# Minibinder variants against a uracil-DNA glycosylase-like protein

The target is the uracil-DNA glycosylase-like domain-containing protein from Candidatus Woesearchaeota.

Target sequence: MKKESKMNNKLLLIGGYPKGYEEPFHTKTPSGKILRGILKKNKIEAVLFDLWCNEKEENREKLSSKIKLKLLEYHKKGFILVALGRKVQRVLNNYSLPCNYLPHPASRNKNLVLDLEKGLRELNGKL

Starting binder: DEFEEEEFTLIDLFIEIIREMLQEADDGPFRQFLRRLLARMRKARDGGSRRQLAKFIMENFDALLKYLDEDDRDERRIRRRRRRR

The two are predicted to dock like this:
Amino acid sequence: MKKESKMNNKLLLIGGYPKGYEEPFHTKTPSGKILRGILKKNKIEAVLFDLWCNEKEENREKLSSKIKLKLLEYHKKGFILVALGRKVQRVLNNYSLPCNYLPHPASRNKNLVLDLEKGLRELNGKL
Amino acid sequence: DEFEEEEFTLIDLFIEIIREMLQEADDGPFRQFLRRLLARMRKARDGGSRRQLAKFIMENFDALLKYLDEDDRDERRIRRRRRRR
């Protein structure tokens, strides 16, 4: 019998770049609206994080030392790293950073958005 | 238990990050700090003292991130996004 954490897991939800806004997954973007809506509906607390500053840097798919160090610090602090979308997952895997995959919130396929919500609930500890 | 191997892999990643930063650092106190950090990490890794190494890494995360944040402020002085001509 293990002591169950009464607390939800700490989640770091990782996207690409902020699309000209001052924070990841801004509420004015389609992906931000969907993701933050899911988090609010399910009462999930998460830190939102982007790997790159802009589209040009995202296309290079190279992580700066600062970003790598921040991701490593989050991991050591007990955060579950969650790659939103296959590009993010691939890049994190190339740097041997452990992560979970969930579909990107702006997917056109509604089944993938439902999978995103289910996956977030499961990672948060709600089964 | 199996987490020991994952932690060891992440230590190797941290050493690689420090080595990369050392290649880019100008001569000065920060470069000396990086050299000392890398040497101590290698010694602790070779000596098998993973607990000491993990503790040392955690103690130095904030210092490294603070140094990198100062570099970001310097780069903001020559921002290209507002270039209009």

Nothing here is measured; all structures and outcomes are computed predictions.

## 1. L13->D + D62->E

In the starting binder, L13 on helix 1 rests against target L72 and L97, and D62 on helix 3 lies near the like-charged target E73. Modeling suggests that the binder loses affinity with these edits, so the starting design remains the current lead. No reliable pose emerges. A charge beside two leucines is a plausible cost, and glutamate at 62 would keep the repulsion.

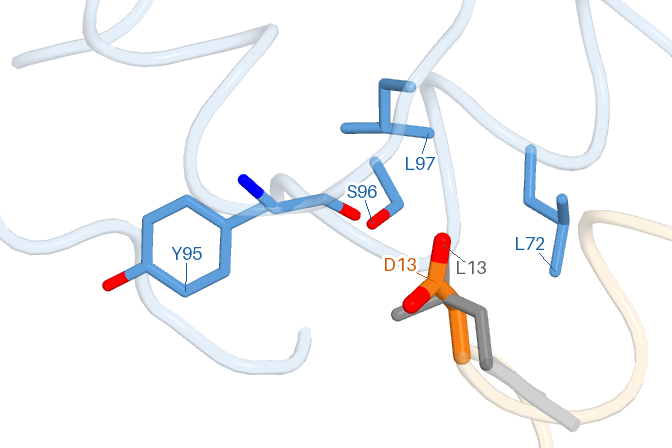
L13->D laid onto the earlier pose, with the old side chain gray, the new one orange, and target L72, Y95, S96 and L97 blue. Here and below, any dashes link polar atoms that lie close in one sampled model; only those that persist from model to model count as bonds in the text.

## 2. I17->Q + F61->V

Binder I17 on helix 1 touches target S65 and K68, while F61 on helix 3 covers target L69, L72, E73 and K76. Predicted binding is weaker than for the current lead, and both edits are dropped. The variant cannot be placed with confidence. Either edit could remove useful nonpolar surface.

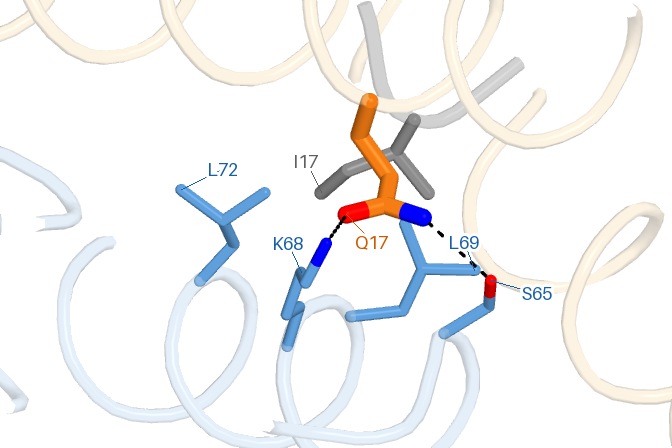
I17->Q beside target S65, K68, L69 and L72.

## 3. M58->N + L65->I

On binder helix 3, M58 leans on target K76, and L65 on target L69 and K70. Following these edits, predicted binding is enhanced, and the variant becomes the current lead. I65 keeps both contacts and adds target E73, while N58 only grazes K76 and binder E6 loses its hydrogen bond to target H75. The branched isoleucine may fit better, though neither edit is tested alone.

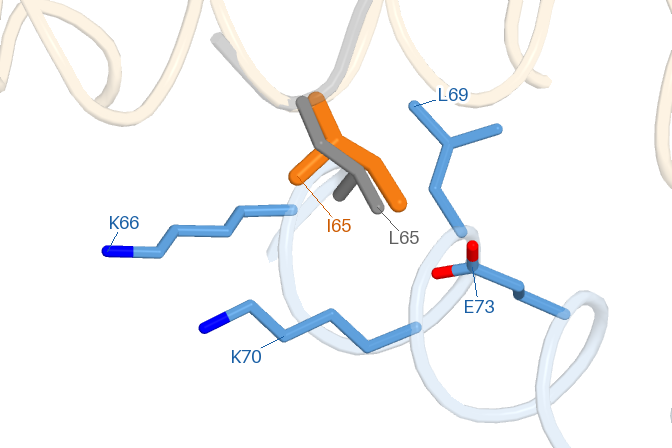
L65->I beside target K66, L69, K70 and E73.

## 4. E20->K + F61->D

Binder E20 on helix 1 hydrogen-bonds to target S65 and forms a salt bridge with K68. Binder F61 covers target L69, L72 and E73. This variant is predicted to bind much more weakly and is set aside. It has no dependable pose, but both edits could create repulsion: lysine faces K68, and aspartate replaces a hydrophobic ring beside E73.

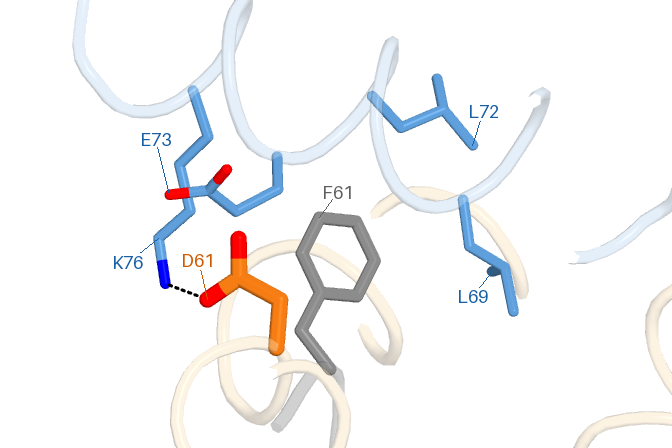
F61->D with target L69, L72, E73 and K76.

## 5. I65->S + L68->W

Binder I65 contacts target L69, K70 and E73, and binder L68, a turn further along, touches target K66. The model says these edits weaken the interface, so the current lead stands. The binding geometry is uncertain. Serine probably gives up nonpolar packing, and tryptophan may be too bulky for its site.

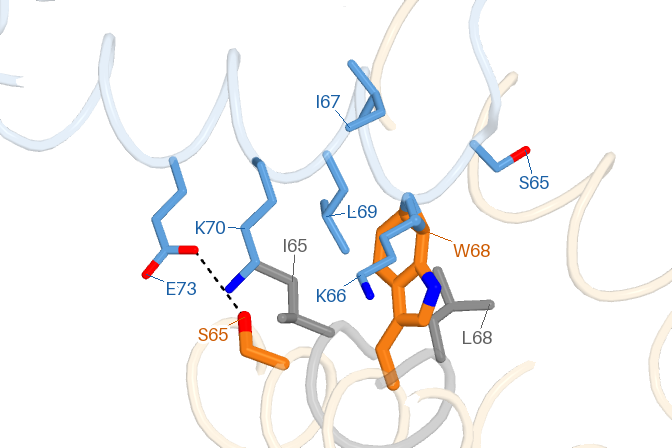
I65->S + L68->W with target S65, K66, I67, L69, K70 and E73.

## 6. I17->Y + D74->Q

In the current lead, I17 lies against target K68 and L69, whereas D74 on helix 3 makes no lasting target contact. Predicted target engagement is greatly reduced, and neither edit is kept. No pose is trustworthy. Crowding by the large tyrosine is a likely cause, although an effect of Q74 cannot be excluded.

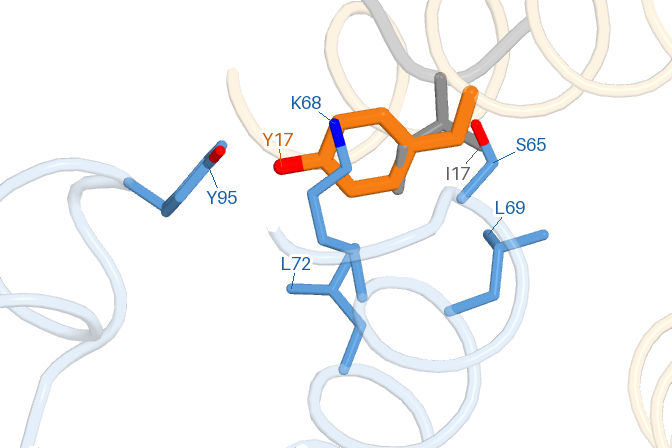
I17->Y near target S65, K68, L69, L72 and Y95.

## 7. F61->I

The ring of binder F61 sits over target L69, L72 and E73. Modeling suggests that the binder gains affinity, and this variant becomes the current lead. I61 touches the same residues, and binder E6 gains contact with target P98. The gain belongs to this single edit, perhaps because a smaller, still hydrophobic side chain lets the helices settle together.

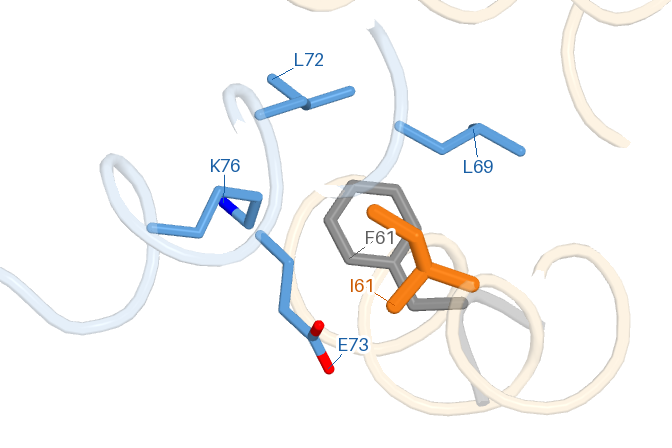
F61->I with target L69, L72, E73 and K76.

## 8. I61->K

Binder I61 meets target L69, L72 and E73. Computed binding is far weaker than for the current lead, so isoleucine stays. The model finds no convincing pose. Lysine could in principle pair with E73, but burying its charge against the leucines probably costs more than such a pair returns.

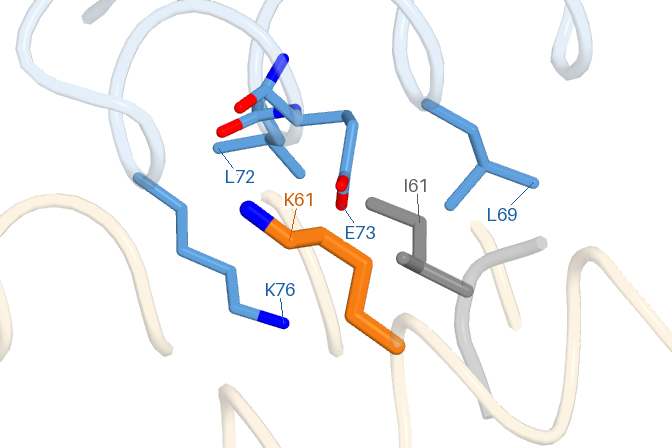
I61->K with target L69, L72, E73 and K76.

## 9. F14->A + L68->Y

Binder F14 on helix 1 presses against target L69 and L72, and binder L68 against target K66. Following these edits, predicted binding is sharply reduced, and both are dropped. A14 scarcely reaches L72 and binder E6 loses target P98, while Y68 still meets K66. Uncovering the target's leucines seems the likelier cause.

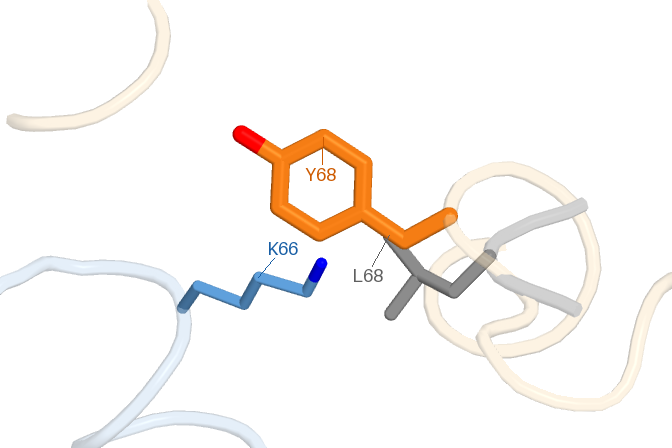
L68->Y beside target K66, with the old binder laid onto the new pose.

## 10. F14->R + E20->D

Binder F14 covers target L69 and L72, and binder E20 bonds with target S65 and K68. The edited binder is expected to bind far more weakly, leaving the current lead in place. Its pose is unresolved. Arginine would put charge on a hydrophobic patch, and the shorter aspartate may not reach the partners of E20.

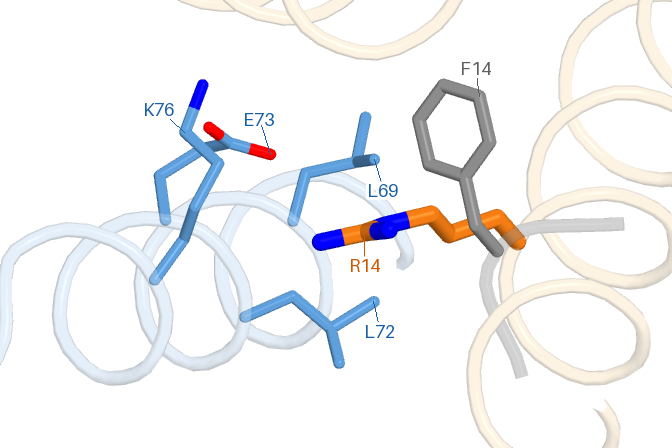
F14->R near target L69, L72, E73 and K76.

## 11. L13->F + E20->G

Binder L13 now touches target L97, and binder E20 holds target S65 and K68. The model says the pair weakens the interface, and it is not kept. F13 spreads across target K68, L72, Y95 and L97, and binder M21 gains S65, but G20 loses both the hydrogen bond and the salt bridge. The added packing apparently fails to compensate, and glycine may also loosen the helix.

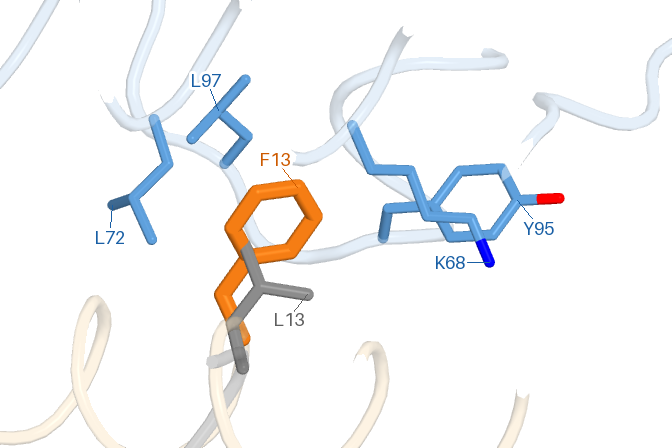
L13->F with target K68, L72, Y95 and L97.

## 12. F14->L + N58->D

Binder F14 spans target L69 and L72, while binder N58 just brushes target K76. Modeled engagement is reduced relative to the current lead, which is retained. D58 rests against K76, but L14 reaches only L72, and binder E6 loses target P98. Position 14 seems to need size as well as hydrophobicity.

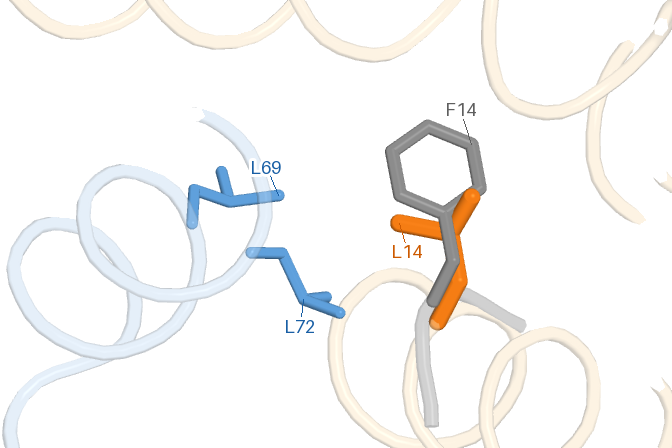
F14->L beside target L69 and L72.

## 13. T9->R + A54->S

Binder T9 on helix 1 touches target S96, and A54 on helix 3 hardly reaches target K76. Modeling suggests a gain in affinity, and both edits enter the current lead. R9 keeps the S96 contact, and the S54 hydroxyl hydrogen-bonds to K76. That bond may explain the gain, though the edits are not separated.

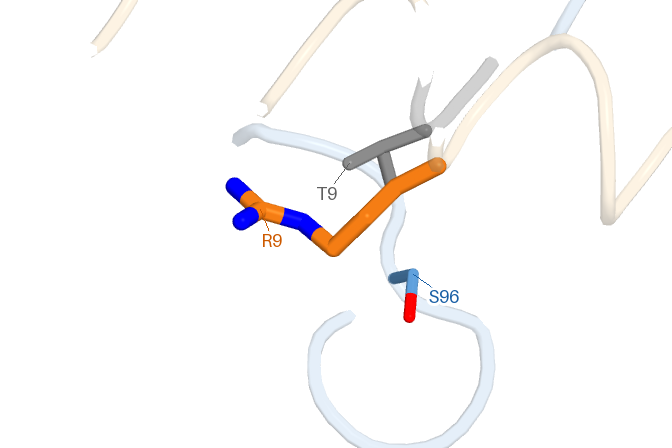
T9->R beside target S96.

## 14. I17->F + S54->Q

Binder I17 contacts target S65, K68 and L69, and binder S54 hydrogen-bonds to target K76. The prediction is weaker binding, so the current lead stands. Q54 keeps its bond, while F17 trades S65 for target L72. Binder L13, M21 and N58 gain interactions, but binder E6 loses target P98 and binder E20 its bond to S65. The larger ring may shift helix 1 unfavorably.

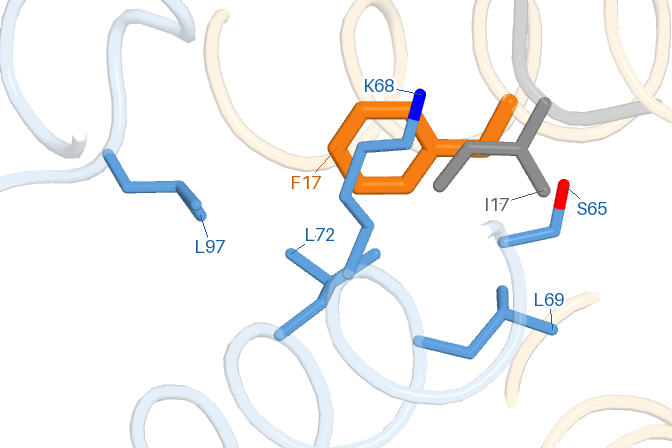
I17->F with target S65, K68, L69, L72 and L97.

## 15. E20->L + M21->Q

Binder E20 bonds with target S65 and K68, while its neighbor M21 only skims target S65 and L69. Following these edits, predicted binding is greatly reduced, and both are dropped. Q21 takes over the hydrogen bond to S65, but L20 hardly meets K68 and binder I17 loses S65. The missing salt bridge is a likely cause.

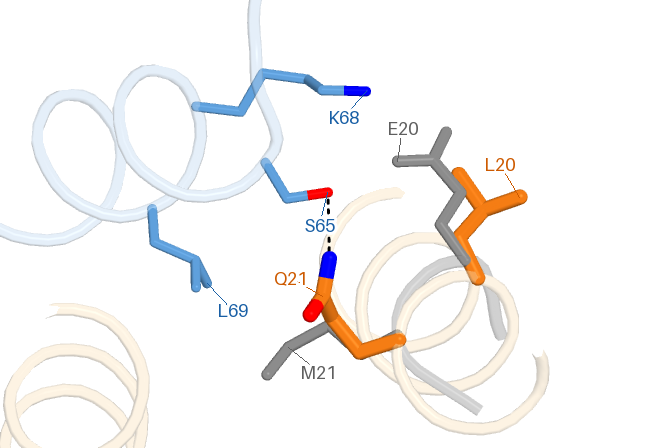
E20->L + M21->Q with target S65, K68 and L69.

## 16. L10->F + N58->K

Binder L10 on helix 1 lies on target L72, and binder N58 on target K76. This variant is predicted to bind more weakly and is set aside. F10 extends over target L72, H75, L97 and P98, and binder L13 gains L72, yet K58 makes no stable contact. Repulsion from K76 may outweigh the added packing, or the ring may fit poorly.

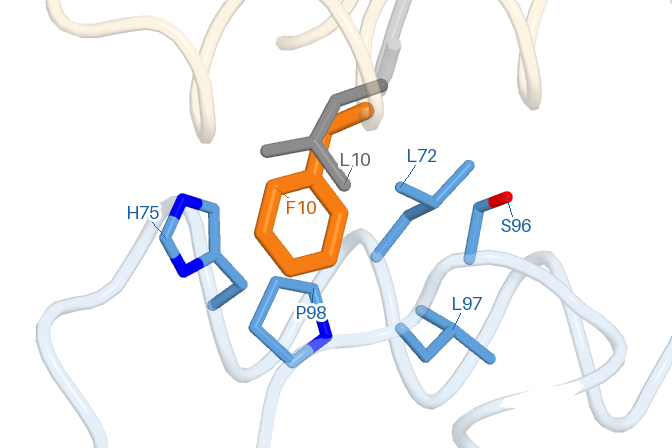
L10->F with target L72, H75, S96, L97 and P98.

## 17. S54->T + N58->D

Both binder residues meet target K76, S54 through a hydrogen bond and N58 through packing. The model says these edits strengthen the interface, making this variant the current lead. D58 forms a salt bridge with K76, while T54 only grazes it and binder E20 loses its bond to target S65. The charge pair probably outweighs the lost hydrogen bonds. In variant 12, D58 forms no such bridge and comes with the loss of F14.

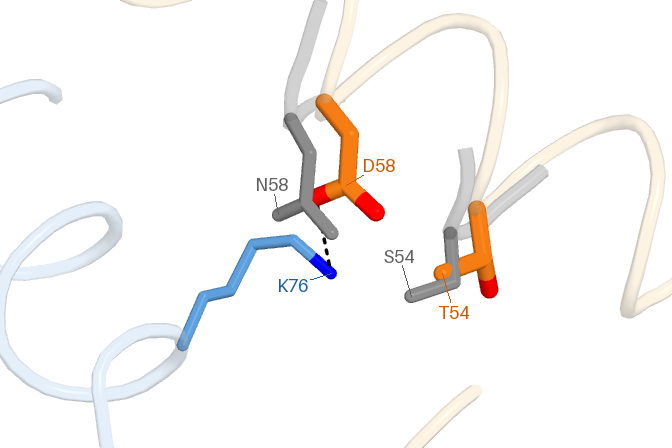
S54->T + N58->D beside target K76.

## 18. L10->V + R85->Q

Binder L10 touches target L72 and H75, while R85, at the binder's end, has no persistent contact. Predicted engagement is reduced, and the current lead is kept. V10 retains L72 but loses H75, and Q85 stays unengaged, so the shorter reach of valine is the likelier explanation.

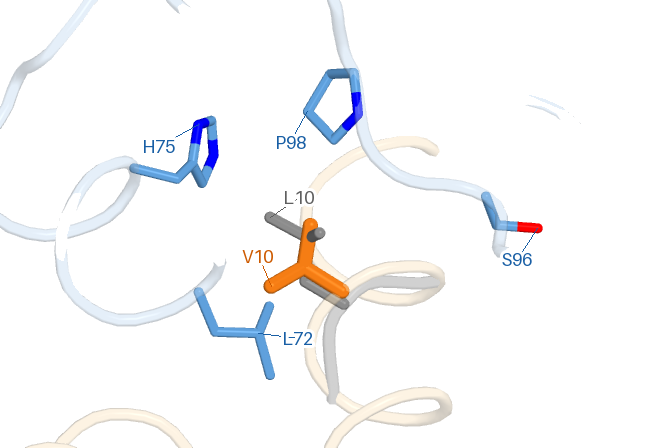
L10->V with target L72, H75, S96 and P98.

## 19. L10->V + D62->R

Binder L10 again starts on target L72 and H75, and binder D62 sits near the negative target E73. Modeling suggests that affinity stays about the same, and the current lead is unchanged. R62 forms a salt bridge with E73, and V10 touches target L72 and K76. Binder E6, I17 and I65 lose target P98, S65 and E73, respectively. Comparison with variant 18 suggests that the new bridge offsets the cost of valine.

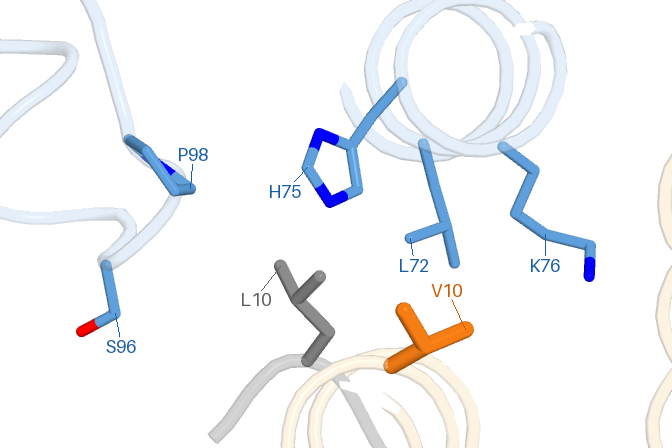
L10->V with target L72, H75, K76, S96 and P98.

## The final design and what the target wants

Variant 17 is the best overall, with a confidently modeled interface and far better predicted binding than the start. It carries T9->R + A54->T + M58->D + F61->I + L65->I.

Final binder: DEFEEEEFRLIDLFIEIIREMLQEADDGPFRQFLRRLLARMRKARDGGSRRQLTKFIDENIDALIKYLDEDDRDERRIRRRRRRR

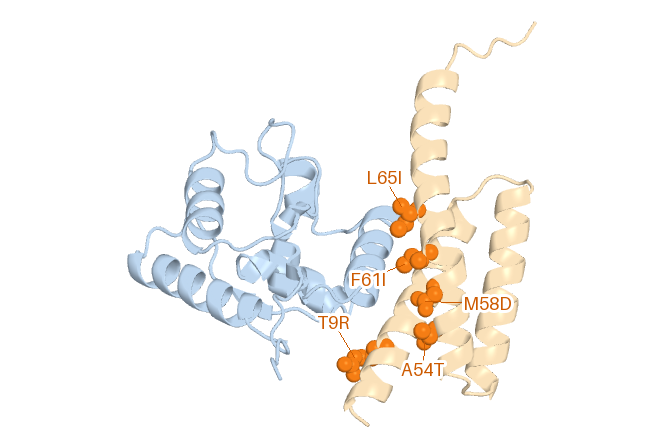
The final complex, with the target pale blue, the binder pale orange and side chains that differ from the start as orange spheres.

The predictions favor a hydrophobic core from binder helices 1 and 3 over target L69 and L72: phenylalanine at 14, leucine at 10, and isoleucine at 17, 61 and 65. Binder L13 and L68 flank this core. Fit appears to matter more than bulk, since isoleucine outperforms phenylalanine at 61, the only gain traced to a single edit.

Around the core, they favor acidic side chains facing the target's lysines: binder E20 with target K68, binder D58 with target K76, and the unedited binder D69 and D72 with target K66. Arginine at binder 62 may suit target E73, but is not tested alone.

The predictions argue against charge at binder 13, 14 or 61, smaller side chains at 10 or 14, aromatic rings at 17, replacing E20, and lysine at 58. Apart from charge at 61, these cautions are inferred from paired edits.